Mutations in a minibinder against a PepSY domain-containing protein

The target is a PepSY domain-containing protein, possibly just one domain of it.

Target sequence: MNKLIAALLISTATLSAAAHAEDELCNVPKSEWQTQDALEQAVKEKGWEVRKIKVDEGCYEVYAKDDKGERVEAYFNPKSFEIVKMQD

Starting minibinder: DLREIARQTTAALRQLNVLDASGKASQHDVLKLYKEQSRIRRENREAAANGASAREIRDLRRRITDLTRRIEAALA

The two are predicted to dock like this:
């Protein structure tokens, strides 16, 4: 009579696909991000002078001057490069 | 209510991205519209957090309606 000892240690890796109705402004997987250099080129084509780029809220946050020298601060989707929030 | 104004403000941003990409308006004009959208969004979020009078809510609604009309006219 063979006795099978099934020590089933279930690591309940609750891979919660429960996005917490994610509150980040952008929600793009890192593998889909375009480079910061590509964003700088896209923003330069708008006539803006880039001062700084950060990652914040899952987005690229761009600090720049527009073509009239006025301050611009905007959040860009890191894949599409659409503006998702403009700071006033 | 403030939730509908928030939805309209988000919709206006999407229209602004379309306008910006279209080239139908100058970068200067588009940027002015983006900044006004940002002011409305910020004030609407502040009103939601802190409470707002009926007058303040009416003023926000008028401003988002006016902004939407300006964007639509520029896209036409």
């Amino acid at each position: 009579m063979n006795k099978l000892i099934a020590a089933l240690l279930i690591s309940t890796a609750t891979l919660s696909a429960a996005a917490h109705a994610e509150d980040e402004l952008c929600n793009v997987p890192k593998s889909e991000w375009q480079t910061q250099d590509a964003l700088e080129q896209a923003v330069k084509e708008k006539g803006w002078e880039v001062r700084k780029i950060k990652v914040d809220e899952g987005c690229y946050e761009v600090y720049a001057k527009d073509d009239k020298g006025e301050r611009v601060e905007a959040y860009f989707n890191p894949k599409s490069f659409e503006i998702v929030k403009m700071q006033d | 209510d403030l939730r509908e104004i928030a939805r309209q403000t988000t919709a206006a941003l999407r229209q602004l991205n379309v306008l910006d990409a279209s080239g139908k308006a100058s970068q200067h004009d588009v940027l002015k519209l983006y900044k006004e959208q940002s002011r409305i969004r910020r004030e609407n979020r502040e009103a939601a957090a802190n409470g707002a009078s009926a007058r303040e809510i009416r003023d926000l609604r008028r401003r988002i309606t006016d902004l939407t009309r300006r964007i639509e006219a520029a896209l036409a």

All structures here are computed, so every effect on binding is a prediction and not a measurement.

The first step makes K35N in the binder's second helix, where the lysine only grazes target R71, M86, Q87 and D88. Predicted affinity is far lower than for the parent, the best design so far, which here is the starting sequence. The variant has no reliable docked position. Lysine's length or charge may matter more than its faint contacts suggest.

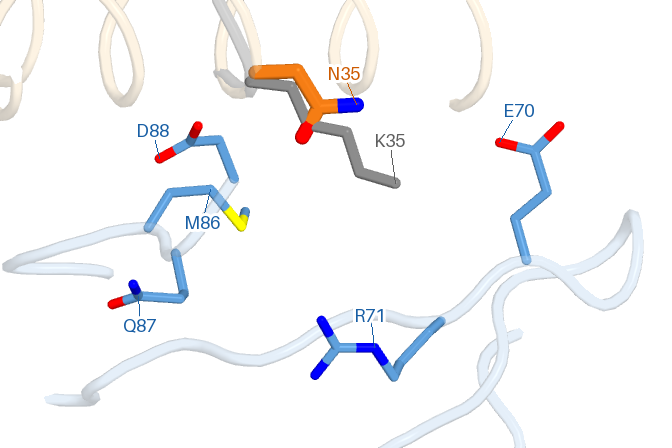
K35N, overlaid on the parent's pose, is shown near target R71, M86 and D88, with the old side chain gray, the new one orange and target residues blue. Throughout, dashed lines are the polar contacts of just the one model drawn; the text follows the consensus of the predictions, so the two can differ.

Next is S38V, a turn along the same helix. The serine hydrogen-bonds to target D88 and to the backbone of target M86. The mutation is predicted to weaken binding greatly, and the complex cannot be modeled with confidence. Valine gives up the hydroxyl and is probably too short to compensate with nonpolar contact.

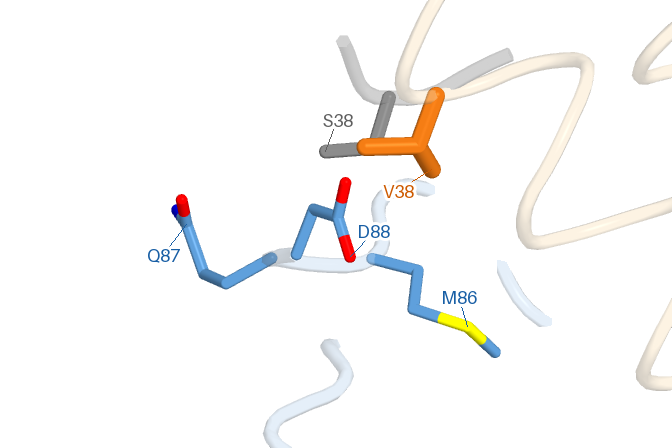
S38V is shown with target M86, Q87 and D88.

R39Y replaces a binder arginine that rests against target D88. The variant scores below the parent. Tyrosine still lies against D88, but binder S38 loses its contacts with that aspartate. A bulky neutral ring may disturb this acidic spot.

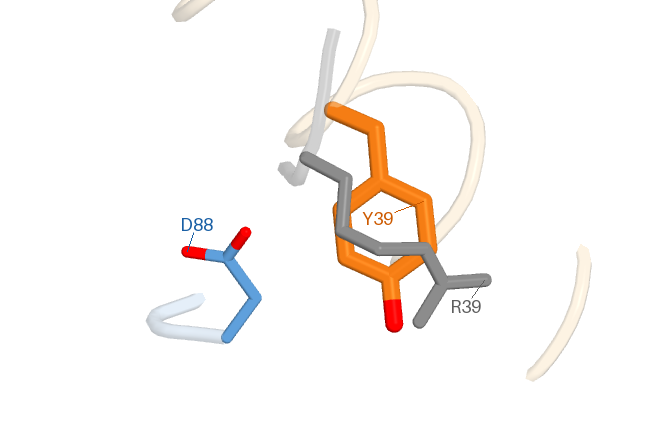
R39Y is shown beside target D88.

K35Q returns to the lysine that brushes target R71 and the M86 to D88 stretch. It is computed to be unfavorable. Glutamine makes only faint contact with M86 and D88, apparently giving up the positive charge for nothing in return.

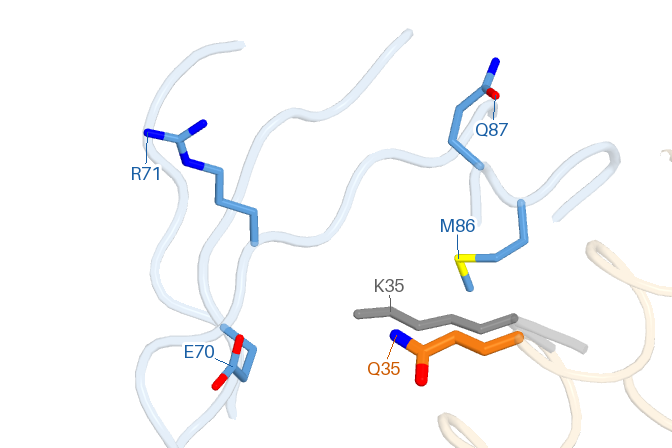
K35Q is shown with target E70, R71, M86 and Q87.

K35R puts arginine in place of the same loosely engaged lysine. Predicted affinity is higher, and this design becomes the parent. R35 forms salt bridges with target D66 and E70 and a hydrogen bond to the backbone of target R71. Its longer reach and broad guanidinium group likely let it engage partners that lysine misses.

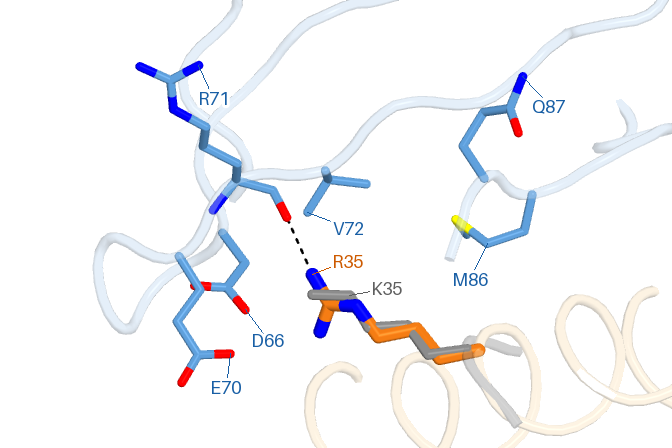
K35R is shown with target D66, E70, R71 and M86.

S38F exchanges the serine, which touches and hydrogen-bonds to target M86 and D88, for an aromatic ring. The mutation is predicted to strengthen binding and is carried forward. F38 lies across the target strand at I83, V84, K85 and M86, and binder R39 gains a salt bridge with D88. Binder L13 loses contact with target V84, and binder N17 its hydrogen bond to the I83 backbone. Broad nonpolar burial seems to outweigh these losses, over a span that valine could hardly cover.

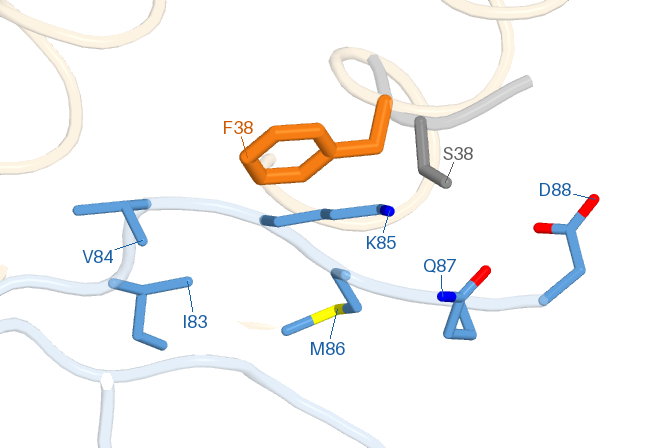
S38F is shown along target residues I83 to D88.

The next step, R35Q, removes the arginine that now pairs with target D66 and bonds to the R71 backbone. The variant scores far below the parent, and no dependable binding arrangement emerges. Glutamine can donate hydrogen bonds, but probably lacks the reach and charge to stand in for arginine.

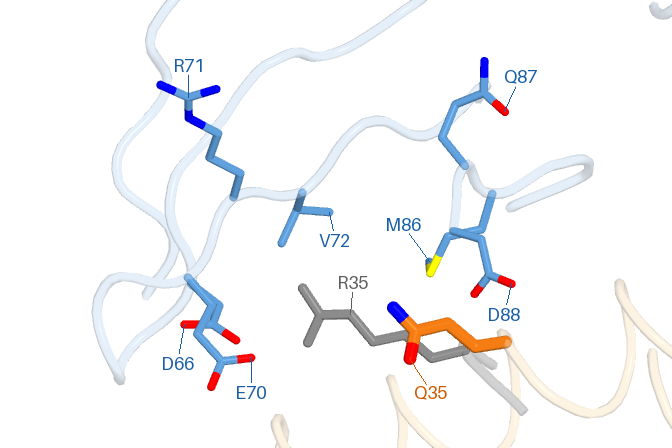
R35Q is shown with target D66, E70, R71 and M86.

F38N swaps the ring covering target I83 through M86 for a small amide. Predicted affinity is lower. Asparagine restores serine-like hydrogen bonds to D88 and the M86 backbone, and binder L13 and N17 recover their lost contacts. However, residue 38 no longer covers I83 or V84, and the salt bridges from binder R35 and R39 disappear. The polar arrangement appears to be worth less than the one built around phenylalanine.

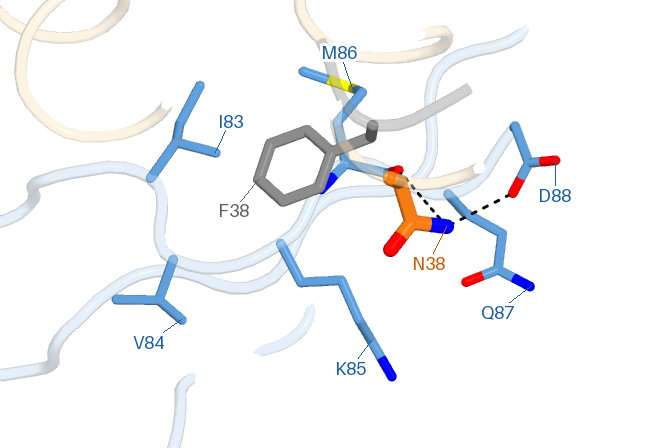
F38N is shown along target residues I83 to D88.

Y34R changes a second-helix tyrosine that sits against target I83 and M86. It is computed to be strongly unfavorable. Arginine keeps the I83 contact but not M86, and binder F38 slips off target V84. A flexible, charged side chain is likely a poor cover for this hydrophobic patch, and the tyrosine may also help seat F38.

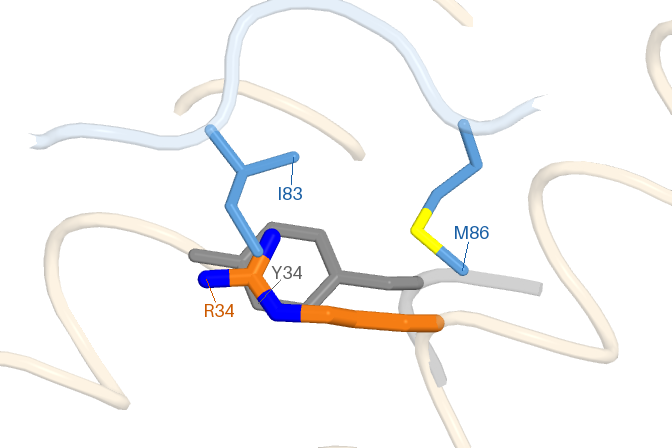
Y34R is shown with target I83 and M86.

F38W enlarges the ring that spans target I83 through M86. The variant scores below the parent. Tryptophan touches target L25 and K85, leaving the rest of that strand. Binder Q27 and H28 gain contacts, while R35 loses its salt bridge to target D66. The indole seems too large to sit where phenylalanine does.

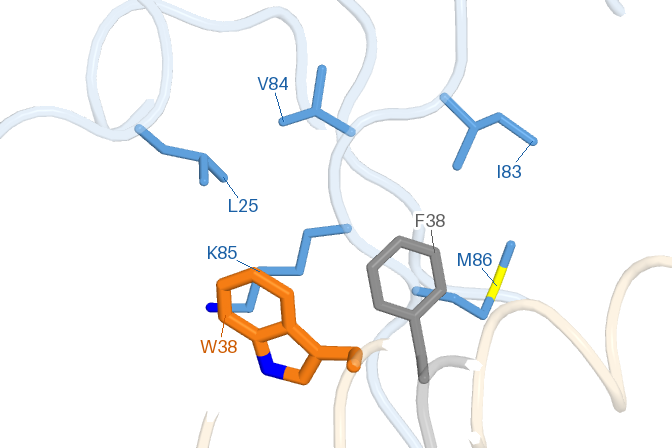
F38W is shown with target L25 and I83 to M86.

In the binder's first helix, N17R replaces an asparagine that leans on target E82. Predicted affinity rises, making this the new parent. Arginine keeps that contact, adds a salt bridge to E82 and hydrogen-bonds to the I83 backbone. Pairing with the acid while reaching the main chain probably explains the gain. Elsewhere, binder Q27 trades its hydrogen bond to target K46 for bonds to W48 and D67, and binder R35 loses its salt bridge to D66.

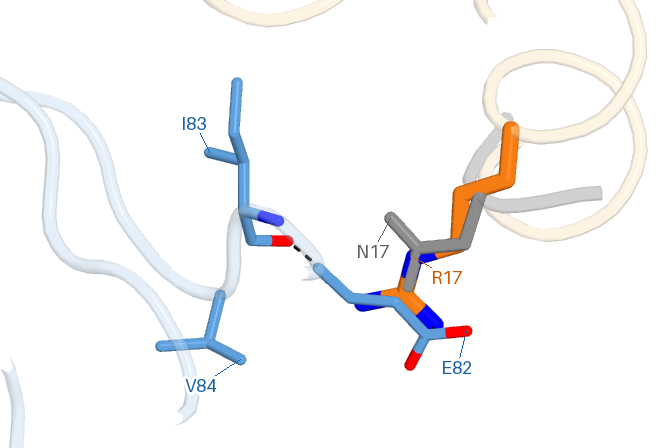
N17R is shown with target E82, I83 and V84.

L31I alters the second-helix leucine nestled against target W48, V72 and M86. Predicted affinity is essentially unchanged, and the parent keeps leucine. Isoleucine holds the same contacts and adds target D66, while binder R35 gains a hydrogen bond to the backbone of target Q87. The site seems to accept either branching pattern at this size.

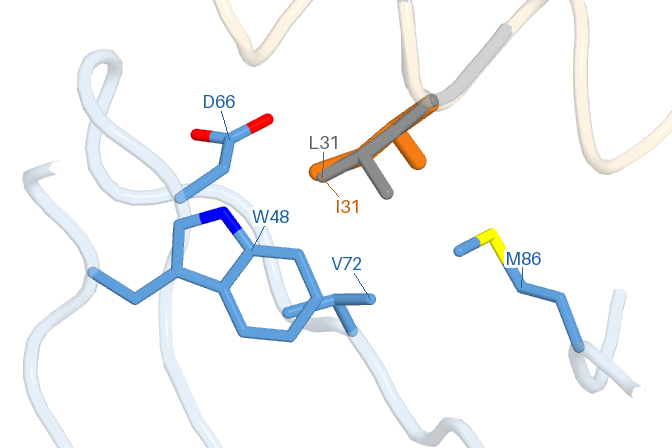
L31I is shown with target W48, D66, V72 and M86, with the old binder overlaid on the new pose.

R41Y replaces a binder arginine that hydrogen-bonds to the backbone of target V84. The mutation is predicted to weaken binding sharply. Tyrosine finds no stable contact with the target, binder F38 loses target I83, and binder H28 no longer rests on target D66. The arginine may act as a tether that keeps the helix aligned with the strand.

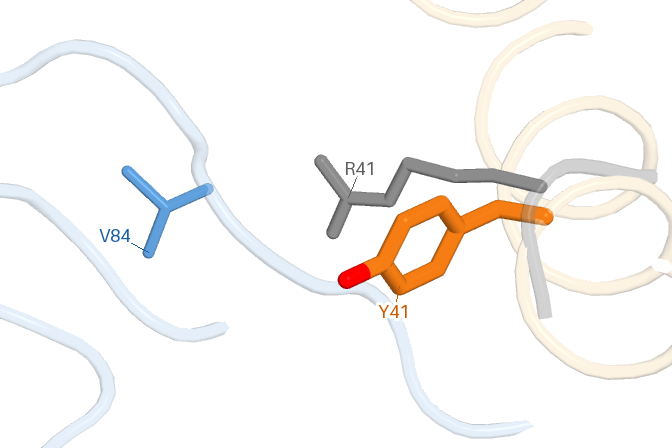
R41Y is shown near target V84.

S26Y falls in the binder loop just before the second helix, where serine only skims target D67. The variant scores far below the parent and has no trustworthy placement on the target. So faint a contact does not explain the loss, though the ring could crowd the interface or disturb the loop.

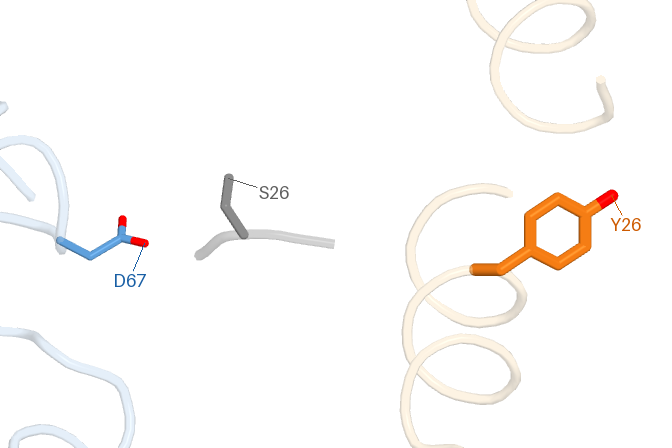
S26Y, overlaid on the parent's pose, is shown near target D67.

R35Q is now tried in the parent carrying R17, where R35 bonds to the backbone of target R71 and lies against M86. Predicted affinity is much lower. Glutamine keeps M86 but loses the backbone bond, and binder Q27 lets go of target W48 and D67. New links from binder Q27 to target K46 and binder K32 to target E70 do not compensate. Arginine thus appears to matter here even without a salt bridge.

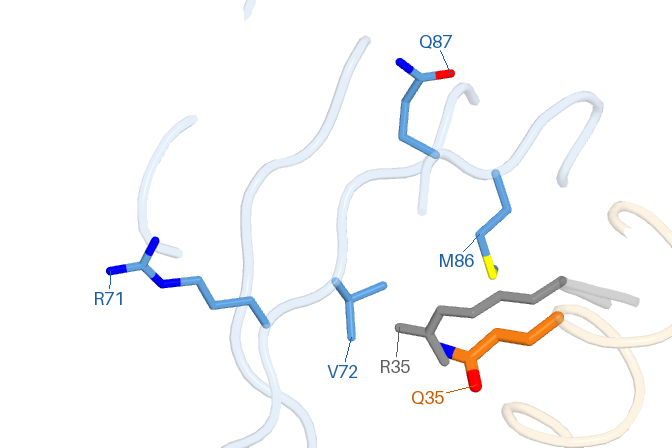
R35Q is shown with target R71, V72, M86 and Q87.

R39H changes the binder arginine that forms a salt bridge with target D88. The variant scores about level with the parent, so arginine stays. Histidine hydrogen-bonds to D88 instead. A polar bond to the aspartate seems sufficient, which the earlier tyrosine did not provide.

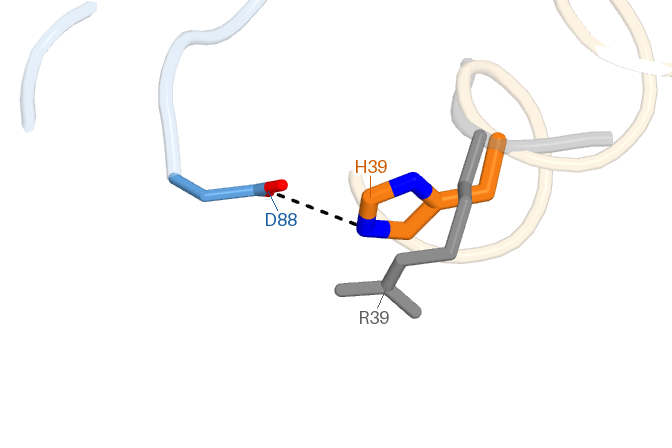
R39H is shown beside target D88.

S26E puts an acid in place of the loop serine at the fringe of target D67. It is computed to be roughly neutral and is not kept. Glutamate forms a salt bridge with target K68 but also approaches the negatively charged D67, so attraction and repulsion may cancel.

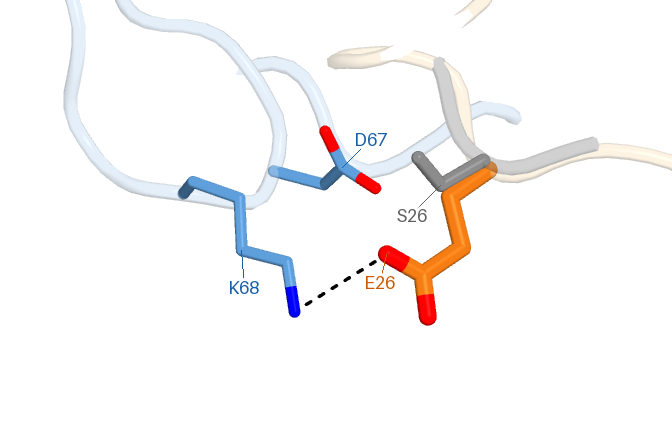
S26E is shown with target D67 and K68.

L31F substitutes a ring for the leucine that contacts target W48, V72 and M86. The mutation is computed to be very unfavorable. Phenylalanine retains V72 and M86 but loses W48, and binder H28 no longer rests on target D66. A site that takes leucine or isoleucine is probably too tight for a rigid ring.

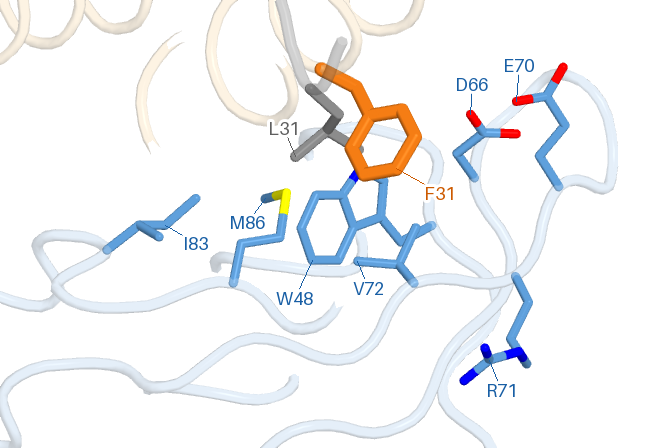
L31F is shown among target residues including W48, D66, V72 and M86.

R35G strips away the side chain that bonds to the target R71 backbone and lies on M86. Predicted affinity is lower, and the parent stands. Glycine hardly reaches M86 and has no side chain to bond with R71. The contacts do not explain why this costs less than glutamine.

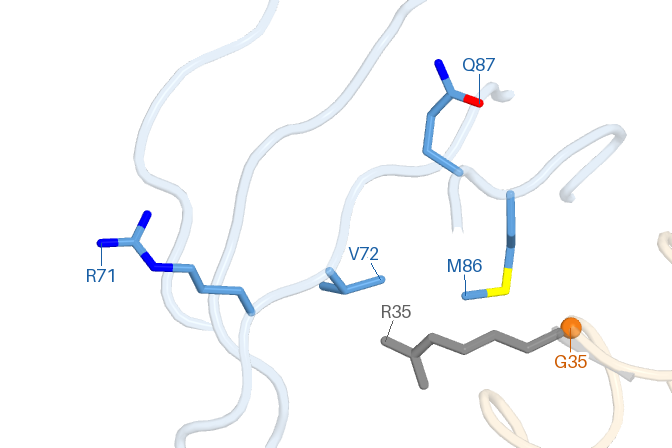
R35G is shown with target R71, V72, M86 and Q87.

The best design overall carries N17R, K35R and S38F. It scores far above the starting design, and its interface is modeled with confidence.

Final minibinder: DLREIARQTTAALRQLRVLDASGKASQHDVLKLYREQFRIRRENREAAANGASAREIRDLRRRITDLTRRIEAALA

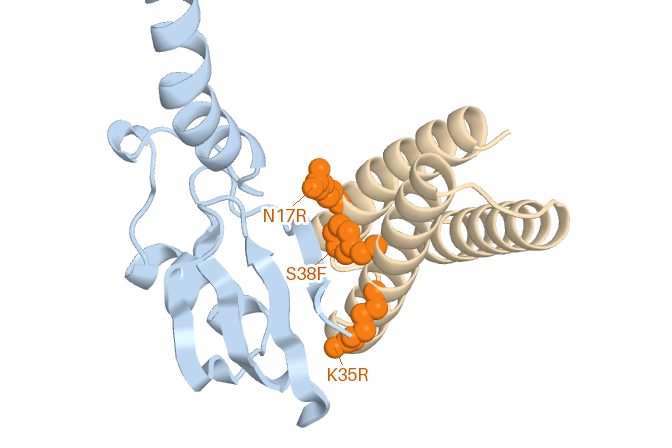
The final complex is shown with the target pale blue, the binder pale orange and the side chains that differ from the start as orange spheres.

Against this target, the predictions favor a closely fitted hydrophobic center on the binder's second helix. Position 31 wants leucine or isoleucine against target W48, V72 and M86. Tyrosine at 34 covers target I83 and M86, and phenylalanine does best of the residues tried at 38, spanning I83 through M86.

Around that center, they favor arginines that reach the target's backbone: binder R17 to I83, with a salt bridge to E82, R35 to R71, and R41 to V84. Position 39 accepts arginine or histidine as a partner for target D88. Binder D20 and R42 pair with target K46 and D88, and binder Q27 and H28 engage target W48 and the D66 to E70 region, though these positions are untested.

The predictions argue against excess bulk in the center (phenylalanine at 31, tryptophan at 38), valine or asparagine at 38, arginine at 34, shorter neutral residues at 35, and tyrosine at 26, 39 or 41. They also give no reward for an added salt bridge that places an acid beside target D67.